# Computational notebook: an antibody Fv against a WhiB family regulator

Target, a WhiB family transcriptional regulator from Streptomyces triticirhizae (possibly one domain of it): MDATGSPQPACTGLDLRAFFPKPSDLGERPTAPERYALAVCAVCPIRRRCLRDDLNAATDLSDVNGVFGGLRQAERREIIRARAQAAKDTEVAK

Starting design, an antibody Fv with paired heavy and light variable domains: VH: QVQLVQSGAEVKKPGASVKVSCKASGYTFYDYAISWVRQAPGQGLEWMGWILSEAGRTSYNQKLQGRVTMTTDTSTSTAYMELRSLRSDDTAVYYCARIGVSPIIEDDYWGQGTLVTVSS VL: DIVMTQSPDSLAVSLGERATINCKSSQSFDSDEYVNPDLTWYQQKPGQPPKLLIYWASTRESGVPDRFSGSGSGTDFTLTISSLQAEDVAVYYCQSNEGGVYTFGQGTKLEIK

Predicted starting complex, target first:
């Protein structure tokens, strides 16, 4: 538990550079360095919160790097594109 | 082809310990977590804990009251689950499973199960 | 602790008909269109280990027939088999790993009527 009473991230105390591997594209299998980071995230007690915070902090796609919340860089960038498109669709419908 | 092969069935007395092995093959053991799940006869599934194969980091079901220890040996690609201070209600089939790193891309894999019988 | 409650405990469905299994969580998974709940469905046949069917509430695992689908949000989740096949006779479990605590439902036995 951290100071706020929340469970610690599964990556606590690990080398953070492992979470910024060379990215693969959506049509490719994850690379070995990506798989390592993804495995740590897969068991993380705060995975969904971590993912949500990362997606909410991004101001553009260049802010979306590395493996966070159990998703590769390419996957999170696609989510941000989809959010931006949905927001435009809602605004137009008004 | 991914396989998880578990050690054979065991019969134990109350108060003893059991250590179940789970030998992995067909993938890079280092890259994945292993989960342990048990199932009492005629009952549902109960999660016991997971271990990150490389880092050795673990998380255990608190209901097991600190009686469980999970370890790995990366040189033999083998995960171990030890349950101490056995009671009759620990009689179950014990499974190991490889946790997929991205469910979109990879399947889960389960061992065949190990029956542990605790009887006086 | 999160409690996962399945209903019904058992059901019988005719071949080719629709089967519906429900799973209710004691705690809500936060609503977020783009961050799916960590809710998983497993199939277990007698004498076999469980097999993953659905993850993130609604995403089908590789190799799982498209007659299996998952839906739901908040506290209420559903596994649907659109056209029951003989090989679908099994016990089905939902599972949450929210907060790092893996919790299984009690299981639902599915039989051929």
């Amino acid at each position: 538990m951290d100071a706020t009473g929340s469970p610690q991230p599964a990556c606590t105390g690990l080398d953070l550079r492992a979470f910024f591997p060379k990215p693969s594209d959506l049509g490719e299998r994850p690379t070995a360095p990506e798989r390592y980071a993804l495995a740590v995230c897969a068991v993380c007690p705060i995975r969904r919160r971590c993912l949500r915070d990362d997606l909410n902090a991004a101001t553009d796609l260049s802010d979306v790097n590395g493996v966070f919340g159990g998703l590769r860089q390419a996957e999170r960038r696609e989510i941000i594109r989809a959010r931006a498109q949905a927001a435009k669709d809602t605004e137009v419908a008004k | 082809q991914v396989q998880l092969v578990q050690s054979g069935a065991e019969v134990k007395k109350p108060g003893a310990s059991v250590k179940v092995s789970c030998k992995a093959s067909g993938y890079t053991f280092y890259d994945y977590a292993i989960s342990w799940v048990r199932q009492a006869p005629g009952q549902g599934l109960e999660w016991m804990g997971w271990i990150l194969s490389e880092a050795g980091r673990t998380s255990y079901n608190q209901k097991l009251q600190g009686r469980v220890t999970m370890t790995t040996d990366t040189s033999t690609s083998t995960a171990y689950m030890e349950l101490r201070s056995l009671r009759s209600d620990d009689t179950a089939v014990y499974y190991c499973a490889r946790i997929g790193v991205s469910p979109i891309i990879e399947d889960d894999y389960w061992g065949q199960g190990t029956l542990v019988t605790v009887s006086s | 602790d999160i409690v996962m409650t399945q209903s019904p405990d058992s059901l019988a469905v005719s071949l080719g008909e629709r089967a519906t299994i429900n799973c209710k969580s004691s705690q809500s998974f936060d609503s977020d269109e783009y961050v799916n709940p960590d809710l998983t469905w497993y199939q277990q046949k007698p004498g076999q280990p469980p097999k993953l069917l659905i993850y993130w509430a609604s995403t089908r695992e590789s190799g799982v027939p498209d007659r299996f689908s998952g839906s739901g949000s908040g506290t209420d989740f559903t596994l649907t088999i659109s056209s029951l096949q003989a090989e679908d006779v099994a016990v089905y479990y939902c599972q949450s790993n929210e907060g790092g605590v893996y919790t299984f439902g009690q299981g639902t036995k599915l039989e051929i009527k």

## The site

All structures and outcomes here come from a structure prediction model; no assay has measured binding.

H: and L: mark the binder's heavy and light chains, numbered sequentially along each chain. Residues without a prefix belong to the target.

The modelled site is mostly helical. The heavy chain covers Arg35, Tyr36, Leu38, Ala39, Val40 and Val43, and H:Arg57 reaches the loop at Ala10, Thr12 and Leu14. The light chain faces a basic patch, Arg47, Arg48 and Arg52, with Ile79 and Arg83 beside it. At the start, H:Asp31 pairs with Arg35, while L:Asp30, L:Asp32, L:Asp38 and L:Glu98 pair with arginines in the patch.

## H:Y30R + H:S102I + L:Y34E + L:G99K

This variant is predicted to be strongly deleterious, so the start remains the best design so far. There, L:Tyr34 in CDR-L1 rests on Ile79 and Arg83, while H:Tyr30 (CDR-H1), H:Ser102 (CDR-H3) and L:Gly99 (CDR-L3) only graze the target. The edited binder has no reliable modelled pose, so its contacts cannot be read. L:G99K brings positive charge to an arginine-rich target, a possible cost, but four edits changed together.

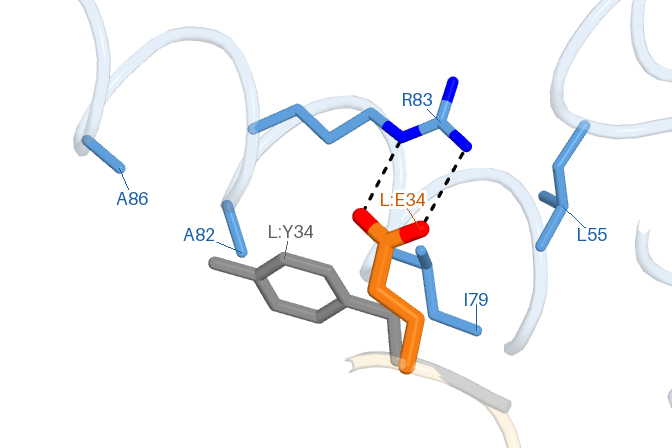
L:Y34E near target residues Leu55, Ile79, Ala82, Arg83 and Ala86, with the old side chain gray, the new one orange and the target blue. The close-ups each come from a single predicted structure, whose polar contacts are dashed; some don't hold up in repeat predictions, and the text doesn't count them.

## H:Y32L + H:L52Y + H:E54D + H:S102G

Strongly deleterious is the prediction here too, and the best design so far is unchanged. Before the edits, H:Tyr32 (CDR-H1) lies on Arg35; in CDR-H2, H:Leu52 sits on Val40 and Val43 and H:Glu54 on Tyr36. H:Ser102 makes only marginal contact with Glu75. Afterwards the model finds no dependable placement. Tyrosine is bulkier and more polar than the leucine that met two valines, which may contribute, though no edit is isolated.

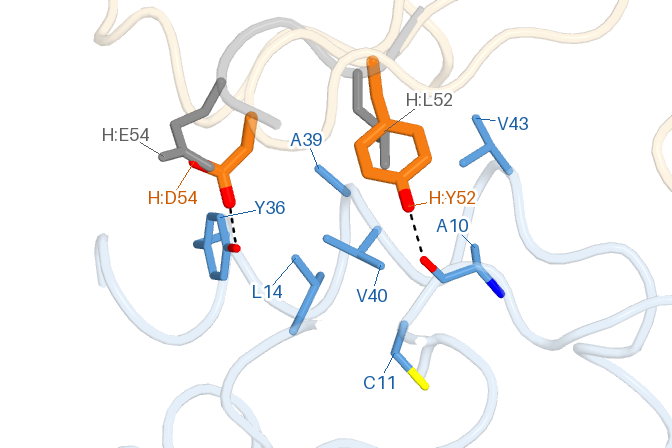
H:L52Y and H:E54D near target residues Ala10, Cys11, Leu14, Tyr36, Ala39, Val40 and Val43.

## H:D107F + L:G99N

The pair is predicted to be beneficial, and both edits are carried forward. L:Asn99 in CDR-L3 now packs against Pro7, where glycine only brushed Pro7 and Pro45; a side chain in place of none plausibly adds contact. H:107, in CDR-H3, has no steady target contact before or after, so the contacts don't explain any effect of H:D107F. Elsewhere H:Ser102 gains a hydrogen bond to Glu75, while H:Ile105 loses Pro30 and L:Val35 loses Arg52.

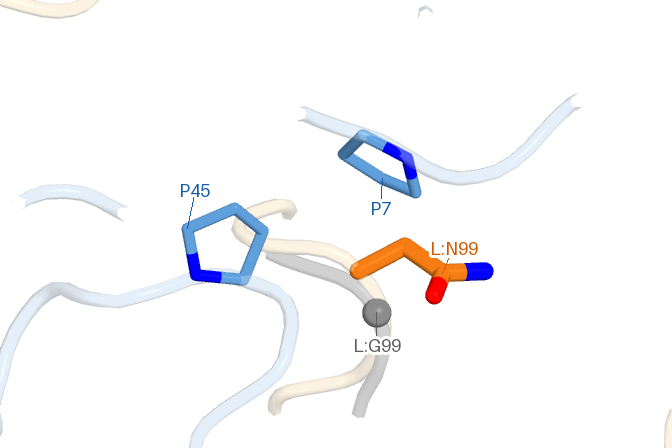
L:G99N near target residues Pro7 and Pro45.

## H:L52N + H:E54R + H:S102K + L:S31A

Predicted to be strongly deleterious, this variant is set aside. In the best design so far, H:Leu52 packs on Ala39 and Val40, H:Glu54 on Tyr36, and H:Ser102 on Leu38 with a hydrogen bond to Glu75; L:Ser31 (CDR-L1) merely skims Arg48 and Arg52. The new interface cannot be modelled with confidence. H:L52N puts a polar side chain against a greasy surface, a likely but unisolated cost.

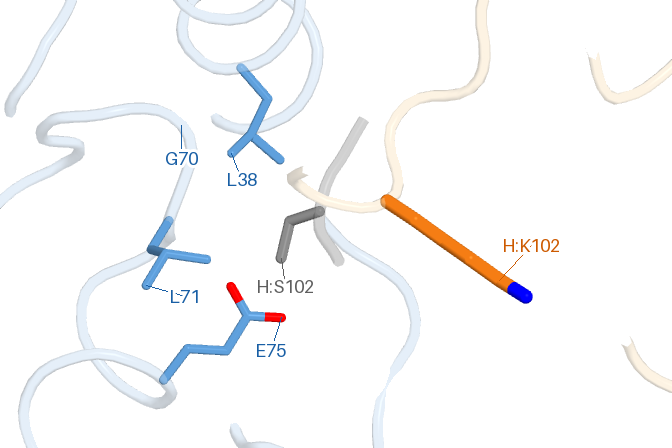
H:S102K near target residues Leu38, Gly70, Leu71 and Glu75.

## H:E54S + H:V101T + H:P103G + H:I104H

This combination is predicted to be beneficial, and all four edits are carried forward. H:Ser54 still packs on Tyr36, and H:Thr101 (CDR-H3) keeps Leu38 and Ala39. H:Gly103 comes lightly against Gly70 and Leu71, where proline had no steady contact; H:His104, like isoleucine before it, has none. Away from the edits, L:Glu33 gains a salt bridge with Arg83 and L:Val35 regains Arg52, while H:Ser102 loses its bond to Glu75. The new pairing of opposite charges may help, but the contacts don't show which edit matters.

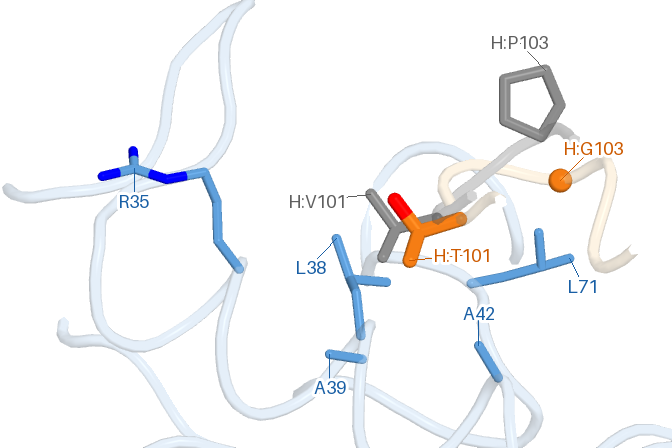
H:V101T and H:P103G near target residues Arg35, Leu38, Ala39, Ala42 and Leu71.

## H:I105A + H:E106D + L:D30E + L:S31E

Again the prediction is beneficial, and the four edits join the best design so far. H:Ala105 keeps isoleucine's packing on Ala42 and Arg47, while H:106 has no steady contact either way. In CDR-L1, L:Asp30 made a backbone hydrogen bond to Arg48 and a salt bridge with Arg52; L:Glu30 packs on Arg48 and bridges both Arg49 and Arg52. L:Glu31 lightly touches Arg52, as serine did Arg48. Added negative charge plausibly suits this basic patch, though the edits are not separated.

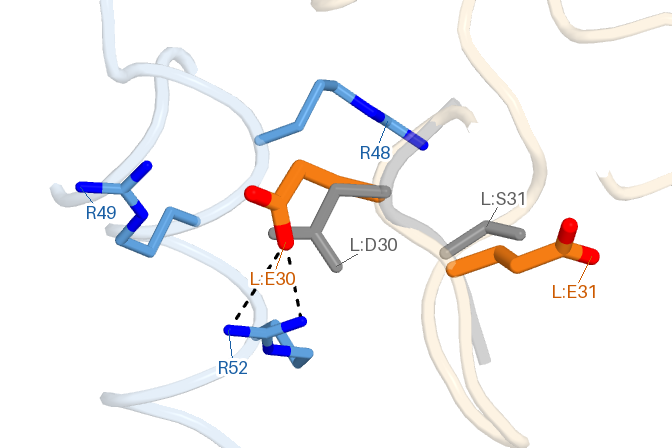
L:D30E and L:S31E near target residues Arg48, Arg49 and Arg52.

## L:E33Y + L:Y34D

The swap is predicted to be neutral, so the best design so far stays as it was. L:Glu33 packs on and bridges Arg83; L:Tyr33 only grazes Ala86. Its neighbor L:Tyr34 spans Leu55, Asn56, Ile79, Ile80 and Arg83, whereas L:Asp34 keeps only Arg83, now through a salt bridge as well as packing. One acid still pairs with Arg83, which may offset the lost packing.

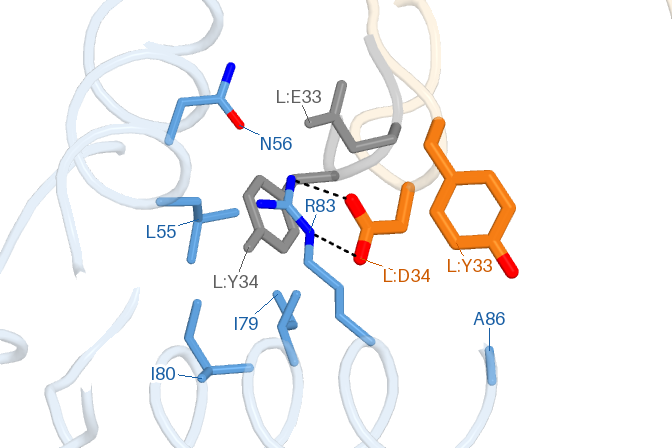
L:E33Y and L:Y34D near target residues Leu55, Asn56, Ile79, Ile80, Arg83 and Ala86.

## H:D31N + H:S54L + L:D32T + L:D38N

Here the prediction is strongly deleterious, and nothing is kept. H:Asp31 had a salt bridge with Arg35 and L:Asp38 one with Arg47; L:Asp32 packed on Arg52 and hydrogen-bonded to Asn56, and H:Ser54 sat on Tyr36. The model cannot settle the edited complex. Removing three negative charges at once from a binder facing arginines is a plausible cause.

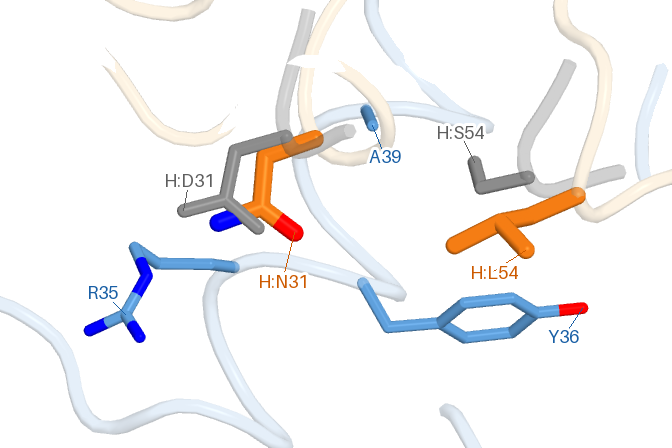
H:D31N and H:S54L near target residues Arg35, Tyr36 and Ala39.

## L:E33R + L:G100R

These arginines are predicted to be deleterious, and the best design so far stands. L:Arg33 loses the salt bridge with Arg83, leaving a backbone hydrogen bond. L:Arg100 (CDR-L3) reaches much further than glycine, which only grazed Pro45: it packs on Val43, Cys44, Pro45 and Arg47 and hydrogen-bonds to the backbone of Ala42. Yet it also sets like charge near Arg47, and such repulsion may outweigh the added contact. L:Glu98 gains a salt bridge with Arg48, while L:Glu30 loses the one with Arg49.

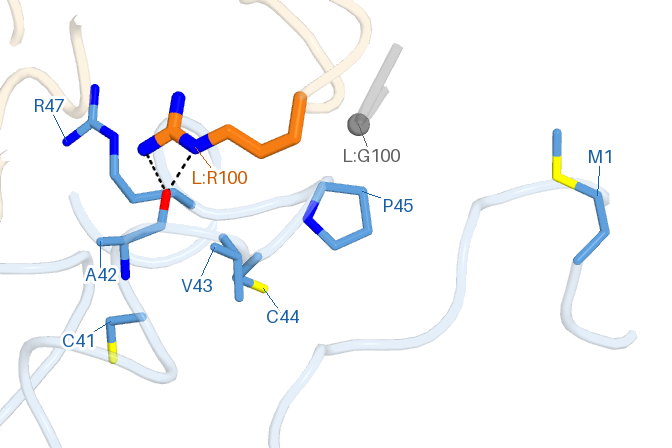
L:G100R near target residues Met1, Cys41, Ala42, Val43, Cys44, Pro45 and Arg47.

## H:G103P + H:A105S + L:Y34F + L:V35G

Neutral is the prediction for this set, which is not carried forward. H:Pro103 loses glycine's backbone hydrogen bond to Arg47. H:Ser105 still packs on Ala42 and adds hydrogen bonds to that residue's backbone and to Arg47. L:Phe34 keeps only Ile79, and L:Gly35 gives up valine's packing on Arg48, Leu51 and Arg52. Serine's new polar contacts may balance some of the lost packing.

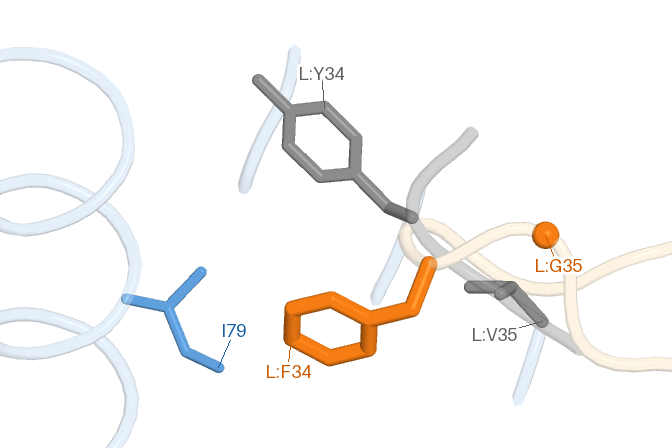
L:Y34F and L:V35G near target residue Ile79, with the old binder laid onto the new pose.

## L:D32N + L:Y102G

Predicted to be neutral, this pair leaves the best design so far in place. L:Asn32 retains both the packing on Arg52 and the hydrogen bond to Asn56, as expected of a polar side chain of nearly the same size. L:Tyr102, in CDR-L3, had only a marginal touch on Ala42, and glycine loses it. L:Glu30 also gives up its packing on Arg48.

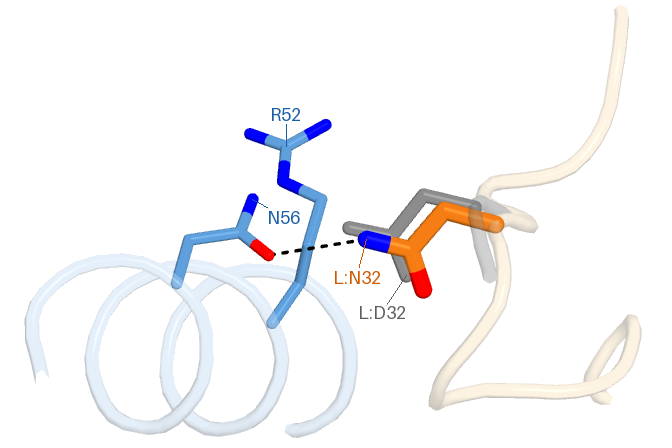
L:D32N near target residues Arg52 and Asn56.

## L:E33Q + L:D38E + L:G100Y + L:Y102V

The prediction is deleterious, and the set is dropped. L:Gln33 has only a backbone hydrogen bond to Arg83 in place of glutamate's salt bridge. L:Glu38 bridges both Arg47 and Arg48, and L:Tyr100 packs on Met1, Pro7 and Pro45, so contacts are gained as well. L:Val102 loses the slight touch on Ala42, and L:Asn99 its backbone bond with Pro45. With no acid left to pair with Arg83, the charge lost at L:33 is a plausible cost.

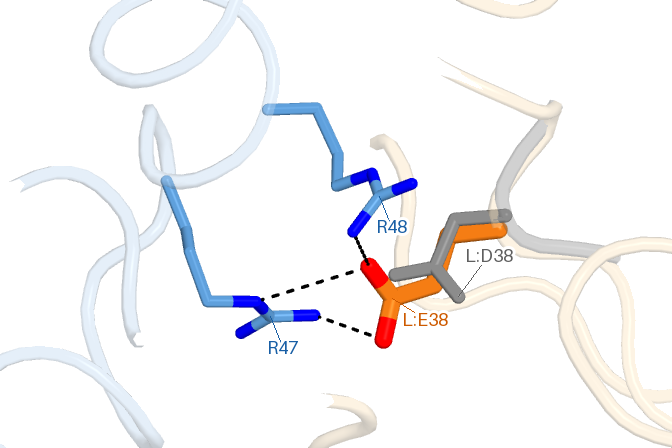
L:D38E near target residues Arg47 and Arg48.

## H:W50L + L:W56L

Trading both tryptophans for leucine is predicted to be neutral, and the best design so far is retained. H:Leu50 (CDR-H2) still packs on Val43; both side chains are greasy, which may be enough there. L:Leu56 (CDR-L2) only skims Arg48, where tryptophan packed, and L:Val35 loses its own contact with Arg48.

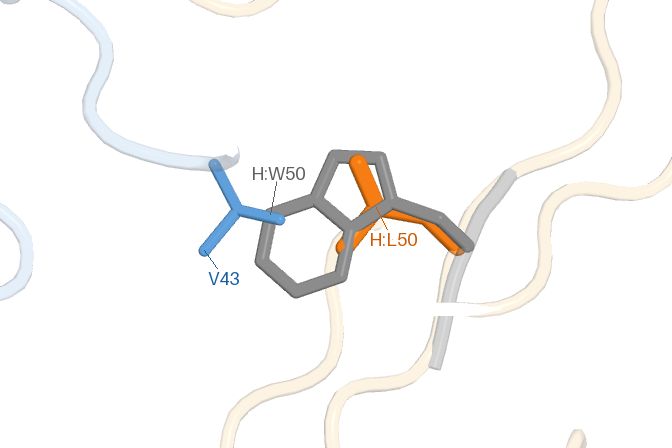
H:W50L near target residue Val43.

## H:I99S + H:G103Y + L:D38E + L:Y102T

This variant is predicted to be strongly deleterious, and its pose shifts; none of it is kept. H:Tyr103 loses glycine's backbone hydrogen bond to Arg47 and only brushes Leu71 and Glu75. H:Ser99 and L:Thr102 lose the marginal contacts of the residues they replace, while L:Glu38 keeps aspartate's salt bridge with Arg47 and its packing on Arg48. H:Thr101 comes off Leu38 and Ala39. Tyrosine's bulk in place of glycine may disturb the fit, though this is not isolated.

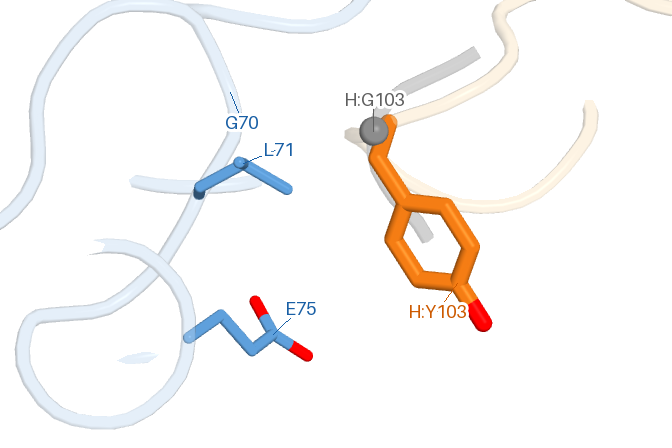
H:G103Y near target residues Gly70, Leu71 and Glu75.

## H:H104D + H:A105Y + L:E30Y + L:D38E

Predicted to be deleterious, this set is not adopted. H:Tyr105 keeps Ala42 and Arg47 and adds Gly70, including a hydrogen bond to its backbone; L:Glu38 bridges Arg47 and Arg48. Against that, L:Tyr30 packs on Arg48 and Arg52 but loses the salt bridges with Arg49 and Arg52, which a neutral side chain cannot make. That loss may weigh most. H:Asp104 also loses histidine's faint contact with Arg47.

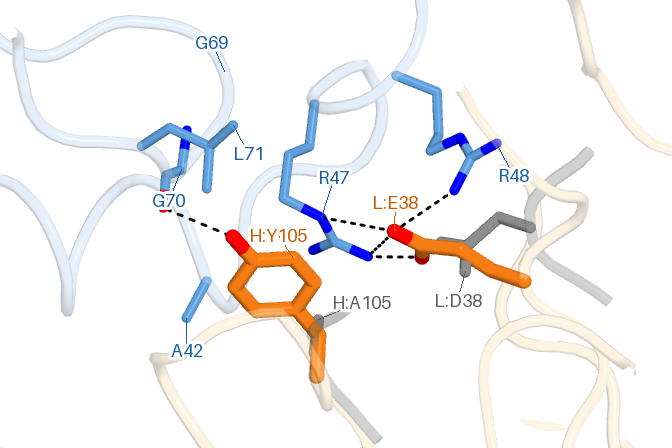
H:A105Y and L:D38E near target residues Ala42, Arg47, Arg48, Gly69, Gly70 and Leu71.

## H:D31T + H:S54E + H:R57L + H:H104T

Strongly deleterious is the predicted result, and the best design so far holds. H:Thr31 packs on Arg35 without aspartate's salt bridge, and H:Glu54 still covers Tyr36. H:Arg57, in CDR-H2, had hydrogen-bonded to the backbone of Ala10 and Thr12 and packed on Leu14; H:Leu57 only grazes Ala10 and Val43. Leucine's side chain cannot hydrogen-bond, a likely part of the cost. H:Thr104 gains a backbone hydrogen bond to Arg47.

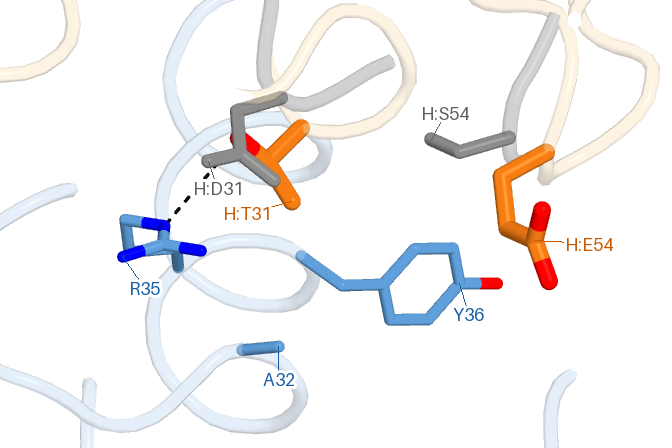
H:D31T and H:S54E near target residues Ala32, Arg35 and Tyr36.

## H:T101Y + L:D38Q

The pair is predicted to be deleterious and goes no further. H:Tyr101 packs on Arg35 and Leu38 but leaves Ala39. L:Gln38 still packs on Arg48 and hydrogen-bonds to Arg47, but, being neutral, it cannot replace aspartate's salt bridge, a plausible cost. L:Glu30 also loses its contacts with Arg48 and Arg49.

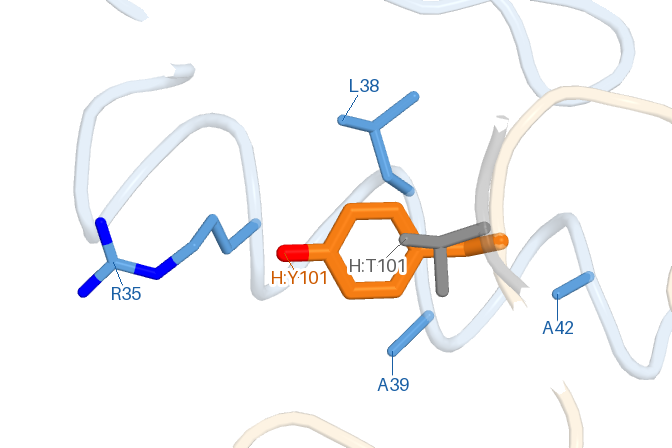
H:T101Y near target residues Arg35, Leu38, Ala39 and Ala42.

## H:L52Y + H:S54N + H:R57G + H:A105T

This variant is predicted to be strongly deleterious and is not kept. H:Tyr52 still packs on Ala39 and Val40, H:Asn54 on Tyr36, and H:Thr105 on Ala42 and Arg47 with an added hydrogen bond to Arg47. The clear loss is at H:57, where glycine, having no side chain, drops every contact with Ala10, Thr12 and Leu14. That probably matters, though four edits changed together.

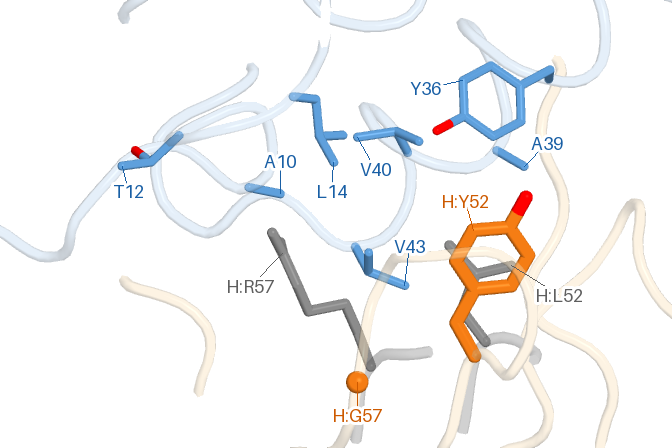
H:L52Y and H:R57G near target residues Ala10, Thr12, Leu14, Tyr36, Ala39, Val40 and Val43.

## The best design overall

The best design is the one completed by H:I105A + H:E106D + L:D30E + L:S31E, on top of the two earlier sets carried forward. It is predicted to be far better than the start, with a confidently modelled interface.

Best design: VH: QVQLVQSGAEVKKPGASVKVSCKASGYTFYDYAISWVRQAPGQGLEWMGWILSSAGRTSYNQKLQGRVTMTTDTSTSTAYMELRSLRSDDTAVYYCARIGTSGHADFDYWGQGTLVTVSS VL: DIVMTQSPDSLAVSLGERATINCKSSQSFEEDEYVNPDLTWYQQKPGQPPKLLIYWASTRESGVPDRFSGSGSGTDFTLTISSLQAEDVAVYYCQSNENGVYTFGQGTKLEIK

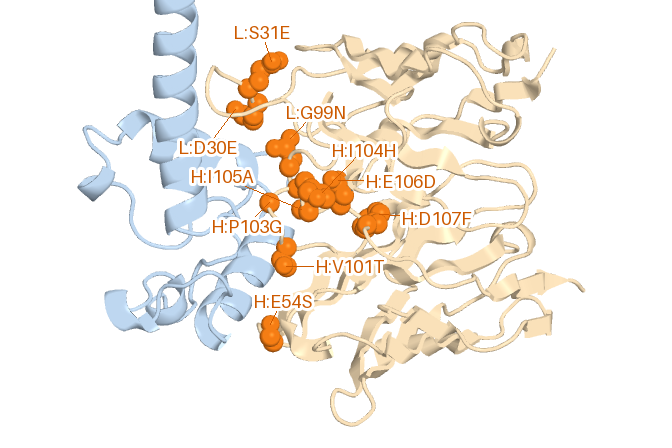
The whole complex, target pale blue and binder pale orange, with side chains that differ from the start as orange spheres.

## What this target wants from a binder

Above all, the predictions favor negative charge facing the target's arginines. In the best design, H:Asp31 pairs with Arg35, L:Glu30 with Arg49 and Arg52, L:Glu33 with Arg83, and L:Asp38 with Arg47. Variants that neutralize H:31, L:30 or L:38 all fare worse, though always alongside other edits. At Arg83 the acid may sit at L:33 or L:34. L:Asp32 looks more forgiving, since asparagine keeps its contacts.

On the heavy chain, the predictions favor leucine at H:52 against Ala39 and Val40, and arginine at H:57 to hold the Ala10 to Leu14 loop. Every variant changing either one falls far behind, but never as a single edit. Serine at H:54, threonine at H:101, and small residues at H:103 and H:105 belong to the best design; bulkier tyrosines at the last three appear only in variants that lose ground. H:Trp50 seems replaceable by leucine.

What to avoid, on this evidence, is positive charge near the arginine patch, and polar or bulky replacements for H:Leu52. More contact is not a safe guide by itself: L:Arg100 and H:Tyr105 both gain contacts in variants predicted to be worse. L:D38E keeps its salt bridges yet appears only in losing sets, so its own effect remains open.